Designing a minibinder against a Bacillales DUF3168 domain-containing protein

The starting design is a helical minibinder of 82 residues that lies across strands, loops and helical segments of its target, a DUF3168 domain-containing protein from Bacillales. All structures and binding effects described here are predicted by computation, not measured in a laboratory.

Target sequence: MRDMVEFVTSSLSNTGVIVSFQSLPTGMIPPNQYITFLEYFSDADLEAADEEITTERLIQANVWSKGNYSTLVNAVRKTLEQAGFERISEYDAPYTDGDSHFNKVLRFRFIDEY

Starting binder sequence: SRARMKENRAKLRALTPAERERVLELANQMNDSFTGEQLEALKEMTNDEVDAVVQKRGREMGYTSDQIDVIVLLFQRMFAKN

Folding the sequences together gives this model.
């Protein structure tokens, strides 16, 4: 199977912001804008586990921003789609009075042929 | 280890639709509880080693034995060294 951490990191490298698997490194002060991403499980993963087959890979990218993030979100969407990811959904995570950053959630599917 | 994986698949097949939805929720909660470094470390582990890590975390998070056994399959498939 493809190394999705390496693939997603490399694909997003041209956005100009920090890209980090799961979360920012411990101790880092969050910059004004950054991206985190993770791979998540769905029904397809349960079906594949039962059948011992490789199917789709599911990635969540989070765009974190203290201000307007539309340009960065558009860049993430465009870059991952150009790399072969199919966008599933986008939504704004709830923002509360304790939060330092807005968080745009983007979810993608990738068909892993191995 | 193949015998355990076969047992765990039997548990997976026995789940109702509601139980499958719950197991996915719990698996994603467990995934979220690990750091990126901890998840990358799983890539260096065998299936048995990943099983042990998932069992320990699942017990810490209060999951049932059957839930954990199915979640093990998900983590082994996504991370374990082949």
């Amino acid at each position: 199977m493809r190394d999705m951490v390496e693939f997603v990191t490399s694909s997003l490298s041209n956005t100009g912001v920090i890209v980090s698997f799961q979360s920012l490194p411990t101790g880092m002060i969050p910059p004004n804008q950054y991206i985190t991403f993770l791979e998540y499980f769905s029904d397809a993963d349960l079906e594949a586990a039962d059948e011992e087959i490789t199917t789709e890979r599911l990635i969540q990218a989070n765009v974190w921003s203290k201000g307007n993030y539309s340009t960065l979100v558009n860049a993430v969407r465009k870059t991952l789609e150009q790399a072969g990811f199919e966008r599933i959904s986008e939504y704004d995570a709830p923002y509360t009075d304790g939060d330092s950053h807005f968080n745009k959630v983007l979810r993608f599917r990738f068909i892993d042929e191995y | 280890s193949r015998a355990r994986m076969k047992e765990n698949r039997a548990k997976l097949r026995a789940l109702t639709p509601a139980e499958r939805e719950r197991v996915l929720e719990l698996a994603n909660q467990m995934n979220d509880s690990f750091t990126g470094e901890q998840l990358e470390a799983l890539k260096e582990m065998t299936n048995d080693e990943v099983d042990a890590v998932v069992q320990k975390r699942g017990r810490e998070m209060g999951y049932t034995s059957d839930q954990i056994d199915v979640i093990v399959l998900l983590f082994q498939r996504m991370f374990a060294k082949n």

At the center, the target's Phe41 is surrounded by Leu24, Ala27, Asn28 and Asn31 from binder helix 2 and by Leu74, Phe75 and Met78 from helix 5. The target's Leu46 meets binder Leu12, Arg20, Leu24 and Leu74. On one flank, binder Arg9, Arg13 and Arg77 form salt bridges with target Glu52, Asp50 and Asp45, respectively. On the other, binder helix 3 and the loop before it reach target Asp3, Val5, Phe21 and Gln22. Every mutation is in the binder, and each variant is built on and compared with the current lead, initially this design.

1. What happens on mutating Asn28 to Lys in helix 2? The variant ranks far lower. Asn28 rests against the target's Phe41 and hydrogen bonds to its backbone, whereas the Lys variant cannot be placed reliably on the target. A short, neutral amide probably fits here in a way that a long, charged side chain cannot.

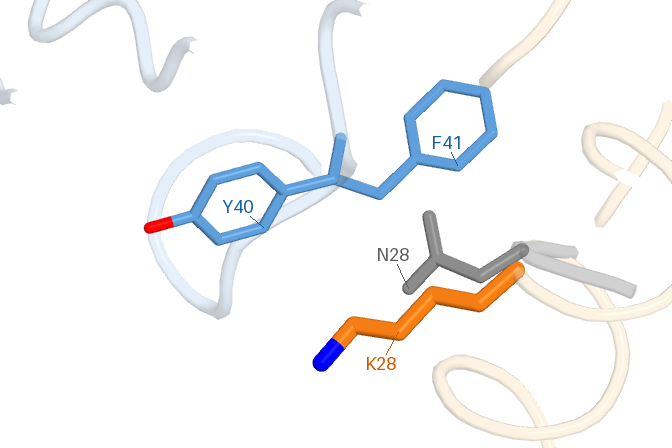
Asn28 to Lys beside target Tyr40 and Phe41, with the old side chain gray, the new one orange and target residues blue. The close-ups each come from a single predicted structure, whose polar contacts are dashed; the text counts only contacts that most of the models share.

2. How do Arg20 to Glu in helix 2 and Leu74 to Val in helix 5 fare together? They are predicted to diminish binding greatly. Arg20 and Leu74 lie against target Leu46, with Leu74 also reaching target Phe41 and Asp45. The variant has no dependable binding geometry. Either a negative charge near an acidic surface or a shorter hydrophobic side chain could be responsible.

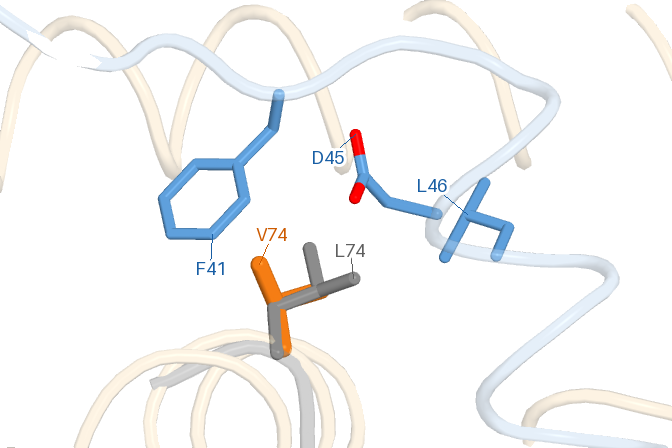
Leu74 to Val, overlaid on the earlier design's pose, with target Phe41, Asp45 and Leu46.

3. What about Lys43 to Arg in helix 3 with Arg77 to Ala in helix 5? Predicted affinity is about the same. The salt bridge from Lys43 to target Asp3 gives way to a faint contact with target Val5. Ala77 gives up the arginine's salt bridge to target Asp45, its packing against Ala48 and Ala49, and its hydrogen bond to the Ile53 backbone. These flanking interactions seem dispensable, and the starting design remains the current lead.

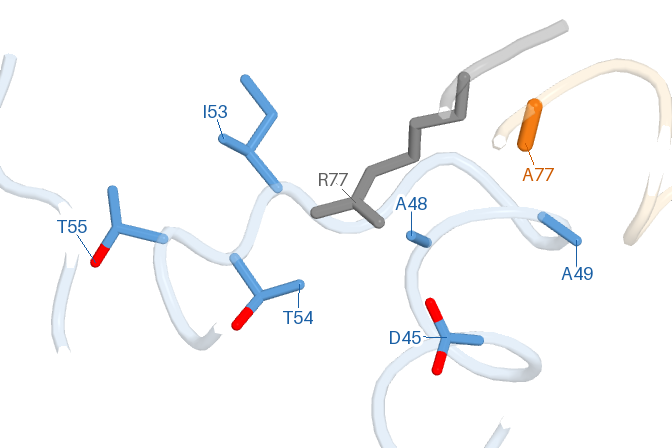
Arg77 to Ala near target Asp45, Ala48, Ala49 and Ile53.

4. What comes of Arg9 to Lys in helix 1 with Leu24 to Ile in helix 2? The pair outperforms the starting design in silico. Lys9 keeps the salt bridge to target Glu52 but lets go of target Asp50 and the Ala49 backbone. Ile24, which branches closer to the backbone than Leu, stays against target Ser42, Asp43 and Leu46 while leaving Phe41. These contacts do not explain the gain, and neither mutation can be credited alone. Both are carried forward in the current lead.

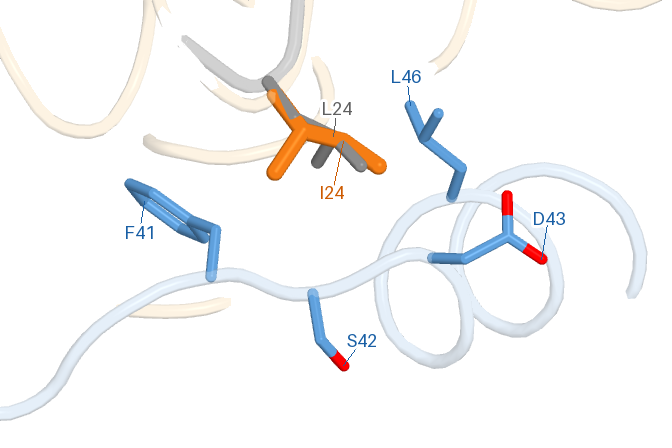
Leu24 to Ile with target Phe41, Ser42, Asp43 and Leu46.

5. Does Phe79 to Tyr in helix 5 make a difference? The ranking is essentially unchanged. Phe79 has no lasting contact with the target, and Tyr79 only grazes target Glu39. The added hydroxyl appears to find little to do at this fringe, so Phe stays.

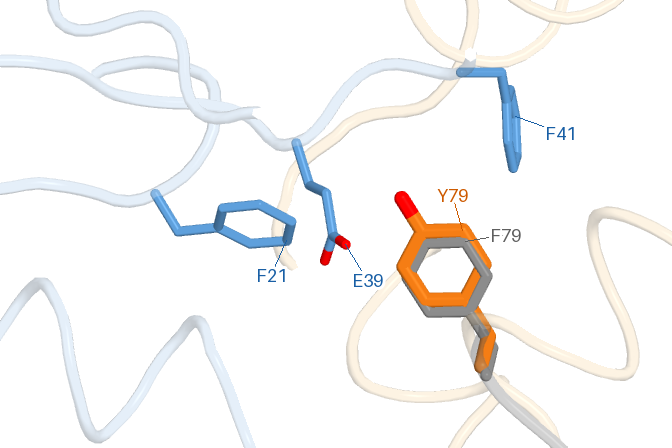
Phe79 to Tyr near target Phe21, Glu39 and Phe41.

6. How does Arg77 to Leu in helix 5 compare? It ranks about level with the current lead and is not kept. Leu77 still lies against target Ala48 and Ala49 and also meets Glu52, but it cannot form the salt bridge to target Asp45 or the hydrogen bonds to Thr55 and the Ile53 backbone. As with Ala77, those polar contacts seem to add little, perhaps because water competes for them.

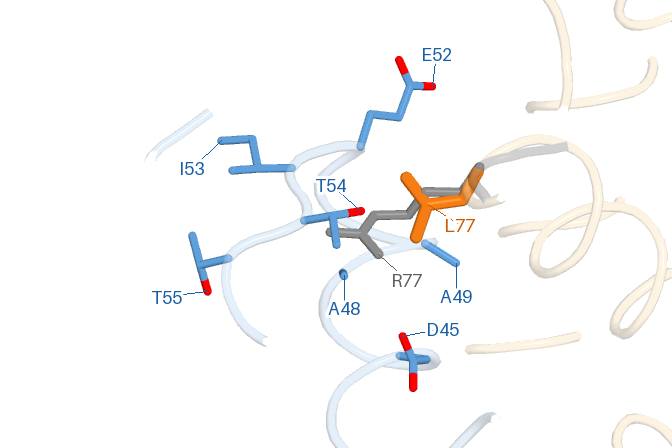
Arg77 to Leu among target Asp45, Ala48, Ala49, Glu52, Ile53 and Thr55.

7. What follows from Val23 to Ile and Ala27 to Phe, both in helix 2? Predicted affinity is far lower. Val23 only brushes target Leu46, while Ala27 sits directly against target Phe41. With both enlarged, the binder's placement becomes uncertain. A ring crowding the space of a methyl group is a plausible cause, although the pair does not isolate it.

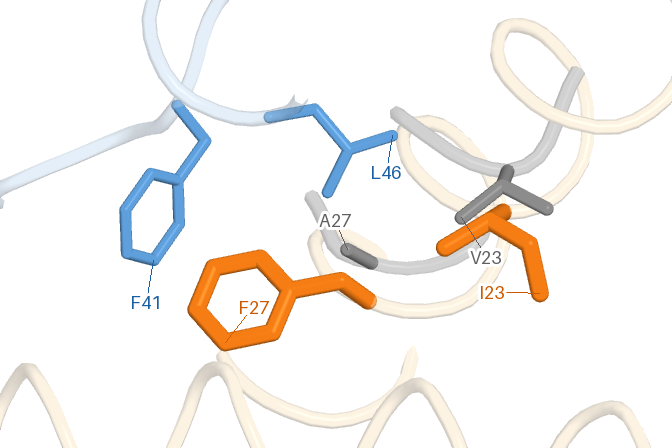
Ala27 to Phe and Val23 to Ile with target Phe41 and Leu46.

8. How do Asn31 to Gln and Asp32 to Gly play out near the end of helix 2? The variant underperforms in silico. Gln31 preserves the hydrogen bonds to target Gln22 and the Glu39 backbone, and bonds further to Gln22. Gly32 loses a light touch on target Leu38, while elsewhere binder Arg20 loses its salt bridge to target Asp43 and binder Arg77 picks up target Met1. Glycine may loosen the helix, but its share of the effect is unclear.

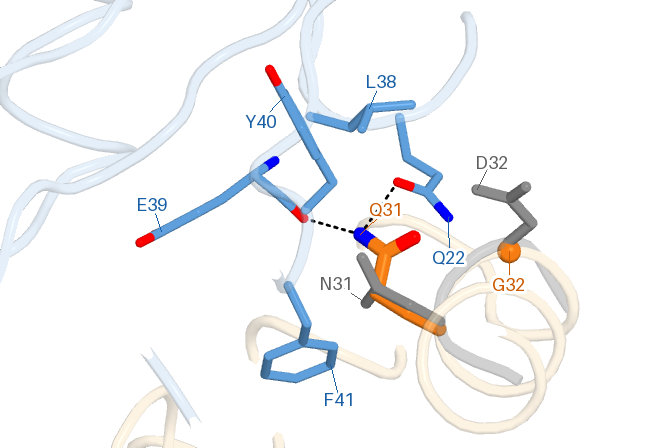
Asn31 to Gln and Asp32 to Gly near target Gln22, Leu38, Glu39 and Phe41.

9. What does Leu74 to Ile do in helix 5? It is computed to be strongly unfavorable. Ile74 still meets target Phe41 and Leu46 but no longer Asp45, and binder Arg77 trades target Ala49 for Met1. Since Leu and Ile are the same size, shape probably matters here. Branching next to the backbone may suit this helical site poorly, which would also fit the variant carrying Val74.

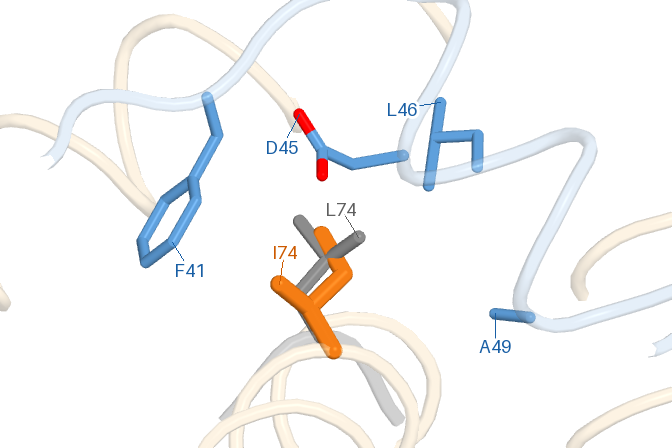
Leu74 to Ile with target Phe41, Asp45, Leu46 and Ala49.

10. Where do Ile24 to Arg and Asn31 to Leu, both in helix 2, leave the design? It ranks much lower. Arg24 leaves target Leu46, reaches Phe41 and forms a salt bridge with Asp43, while binder Arg20 loses its own bridge to that residue. Leu31 lies against target Phe41 without the hydrogen bonds to Gln22 and Glu39, and binder Glu40 comes away from target Phe21. Losing the amide at position 31 may be costly, though either mutation could contribute.

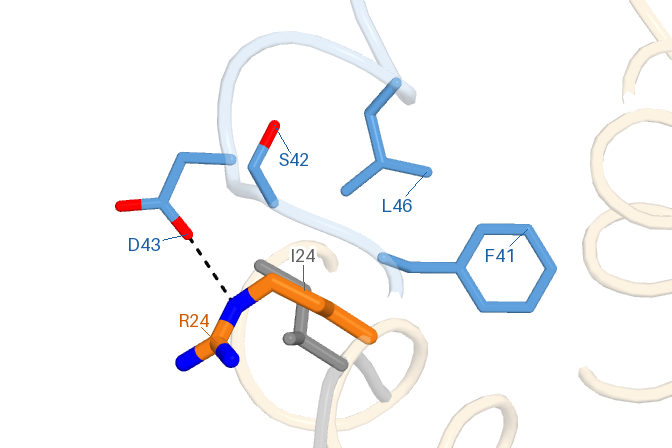
Ile24 to Arg beside target Phe41, Ser42, Asp43 and Leu46.

11. What is the effect of Gly36 to Gln in helix 3? It is predicted to diminish binding sharply. Gly36 skims target Phe21 and Gln22, whereas Gln36 presses against Phe21, and binder Glu40 loses contact with target Val5. Having no side chain here may be what lets helix 3 settle close to the target.

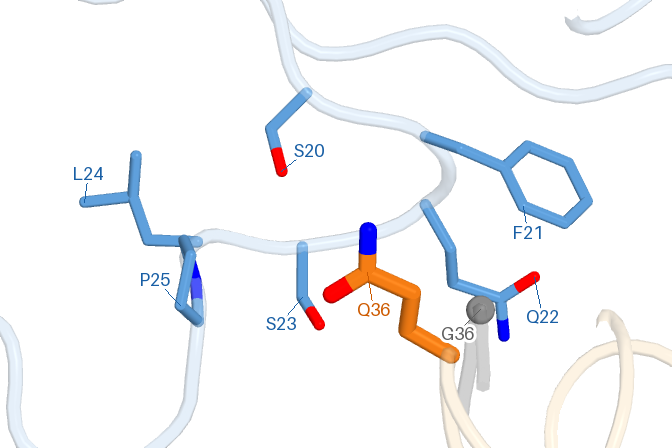
Gly36 to Gln along the target stretch from Ser20 to Pro25, including Phe21 and Gln22.

12. How does the design respond to Ile24 to Thr in helix 2? Predicted affinity hardly moves, and Ile24 is retained. Thr24 stays on target Ser42, exchanges Leu46 for Phe41 and hydrogen bonds to Asp43, while binder Leu12 slips off target Ala49. The new polar contact may offset the lost hydrophobic packing.

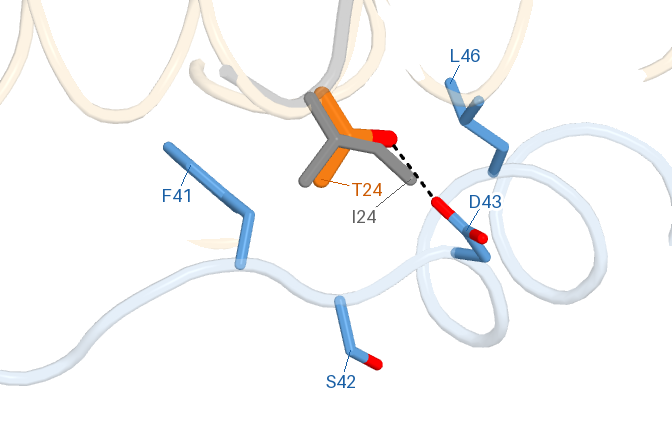
Ile24 to Thr with target Phe41, Ser42, Asp43 and Leu46.

13. And Phe34 to Gln, in the loop between helices 2 and 3? This variant underperforms in silico by a wide margin. Phe34 hydrogen bonds to target Gln22 through its backbone, which Gln could also do, yet no trustworthy bound arrangement emerges. The target contacts do not account for this, but the ring may support the binder's own loop.

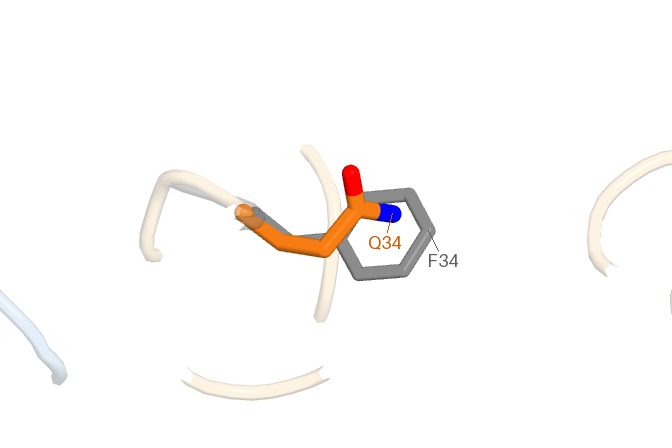
Phe34 to Gln, overlaid on the earlier design's pose, with no target residue near enough to draw.

14. What results from Asn31 to Tyr in helix 2? The mutation is computed to be highly unfavorable. Asn31 links to target Gln22 through its own backbone and also hydrogen bonds to the target's Glu39 backbone. With Tyr, the complex cannot be modelled with confidence. The ring is probably too bulky for a site so close to the target strand.

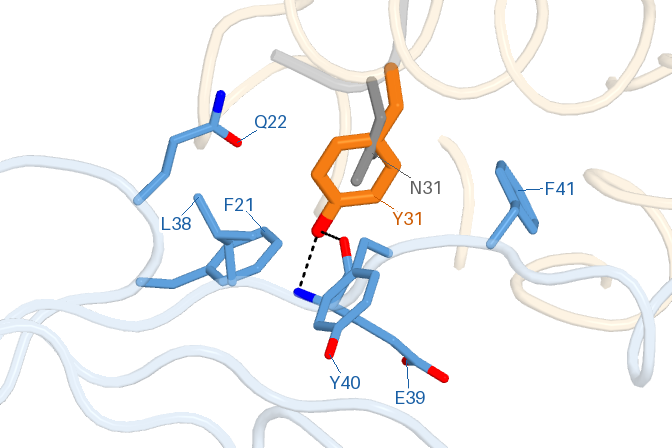
Asn31 to Tyr near target Phe21, Gln22, Glu39 and Phe41.

15. How does Asn31 to Gln behave on its own? It ranks lower than the current lead. Gln31 keeps the hydrogen bonds to target Gln22 and the Glu39 backbone and adds packing against Phe41, so the contacts offer no clear reason. The longer amide may reach the same partners with more strain. This mutation could also be enough to explain the result of its pairing with Gly32.

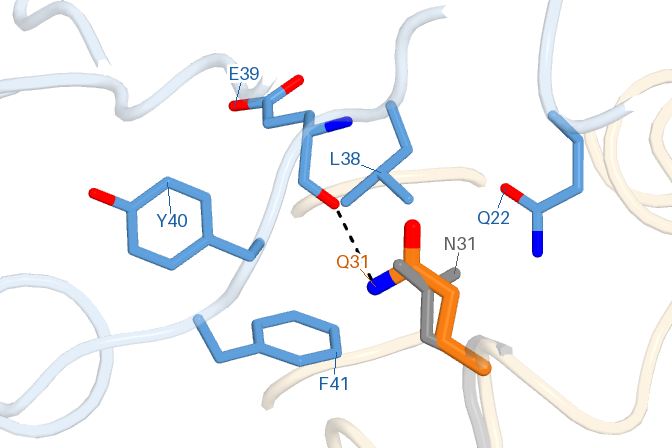
Asn31 to Gln with target Gln22, Leu38, Glu39, Tyr40 and Phe41.

16. What do Val23 to Trp in helix 2 and Gly36 to Ile in helix 3 bring? Predicted affinity is much lower. Trp23 loses the slight contact with target Leu46, and Ile36 leans on target Phe21. Binder Glu40 parts from target Val5 and Phe21, and binder Asn31 loses its backbone hydrogen bond to target Gln22. The resemblance to Gln36 suggests that bulk at position 36 displaces helix 3, although Trp23 may share the blame.

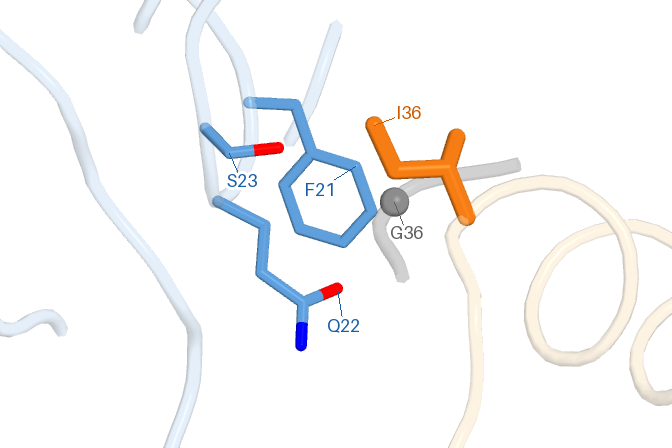
Gly36 to Ile beside target Phe21, Gln22 and Ser23.

17. How does Ile24 to Lys in helix 2 combine with Phe34 to His in the following loop? The pair is predicted to diminish binding. Lys24 exchanges target Leu46 for Phe41 and forms a salt bridge with Asp43. Binder Arg20 loses its hold on target Asp43 and Leu46, and binder Glu21 ends up near the like charge of Asp43. His34 keeps the backbone hydrogen bond to target Gln22. As with Arg24, the new positive charge may compete with Arg20, but its effect cannot be separated from that of His34.

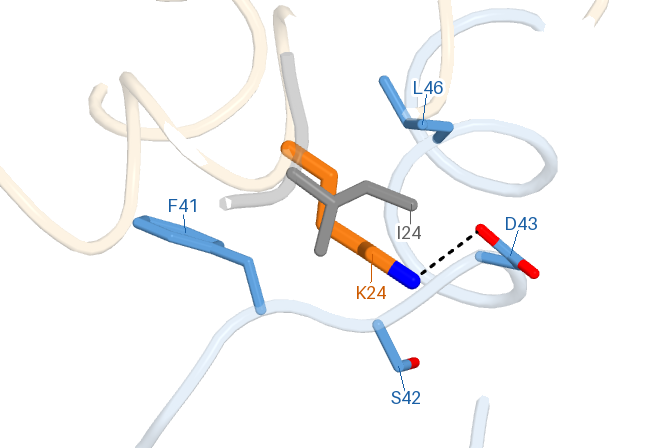
Ile24 to Lys with target Phe41, Ser42, Asp43 and Leu46.

18. What happens with Glu40 to Leu in helix 3? It is predicted to boost binding, and the variant becomes the current lead. Leu40 rests on target Val5 and Phe21 just as Glu40 does, and binder Arg77 gains contact with target Met1. Val5 and Phe21 are nonpolar, so a hydrophobic side chain likely suits them better than a carboxylate, which is costly to shield from water.

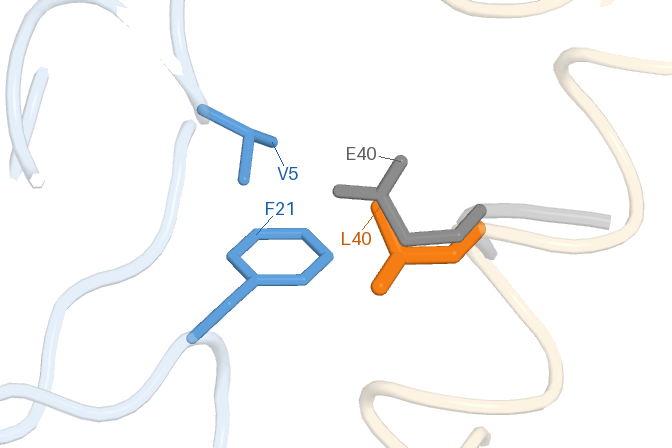
Glu40 to Leu against target Val5 and Phe21.

The best design overall carries Arg9 to Lys, Leu24 to Ile and Glu40 to Leu. It ranks far higher than the starting design, and its interface is predicted with confidence.

Final binder sequence: SRARMKENKAKLRALTPAERERVIELANQMNDSFTGEQLLALKEMTNDEVDAVVQKRGREMGYTSDQIDVIVLLFQRMFAKN

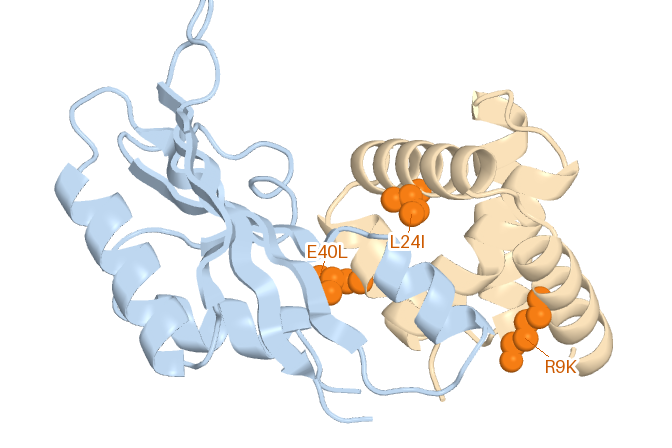
The whole final complex, with the target pale blue, the binder pale orange and side chains that differ from the start as orange spheres.

Against this target, the predictions favor a close fit around its Phe41 and Leu46. On the binder, that means Leu at 74, the short amide of Asn at 28 and 31 to bond with the target's backbone, and probably a small residue such as Ala at 27. Binder Leu12, Phe75 and Met78 complete this packing, though no variant tests them. Near target Val5, Phe21 and Gln22, the predictions favor hydrophobic Leu at binder position 40, Gly at 36 and Phe at 34.

Binder position 24 accepts Ile or Thr, with Arg20 left to pair with target Asp43, while binder positions 9, 43, 77 and 79 appear tolerant of the substitutions tried. The changes to avoid are longer or bulkier side chains at 28, 31 and 36, branching next to the backbone at 74, and Gln at 34. On the weaker evidence of paired mutations, the predictions also disfavor bulk at 27, a negative charge at 20 and a positive charge at 24.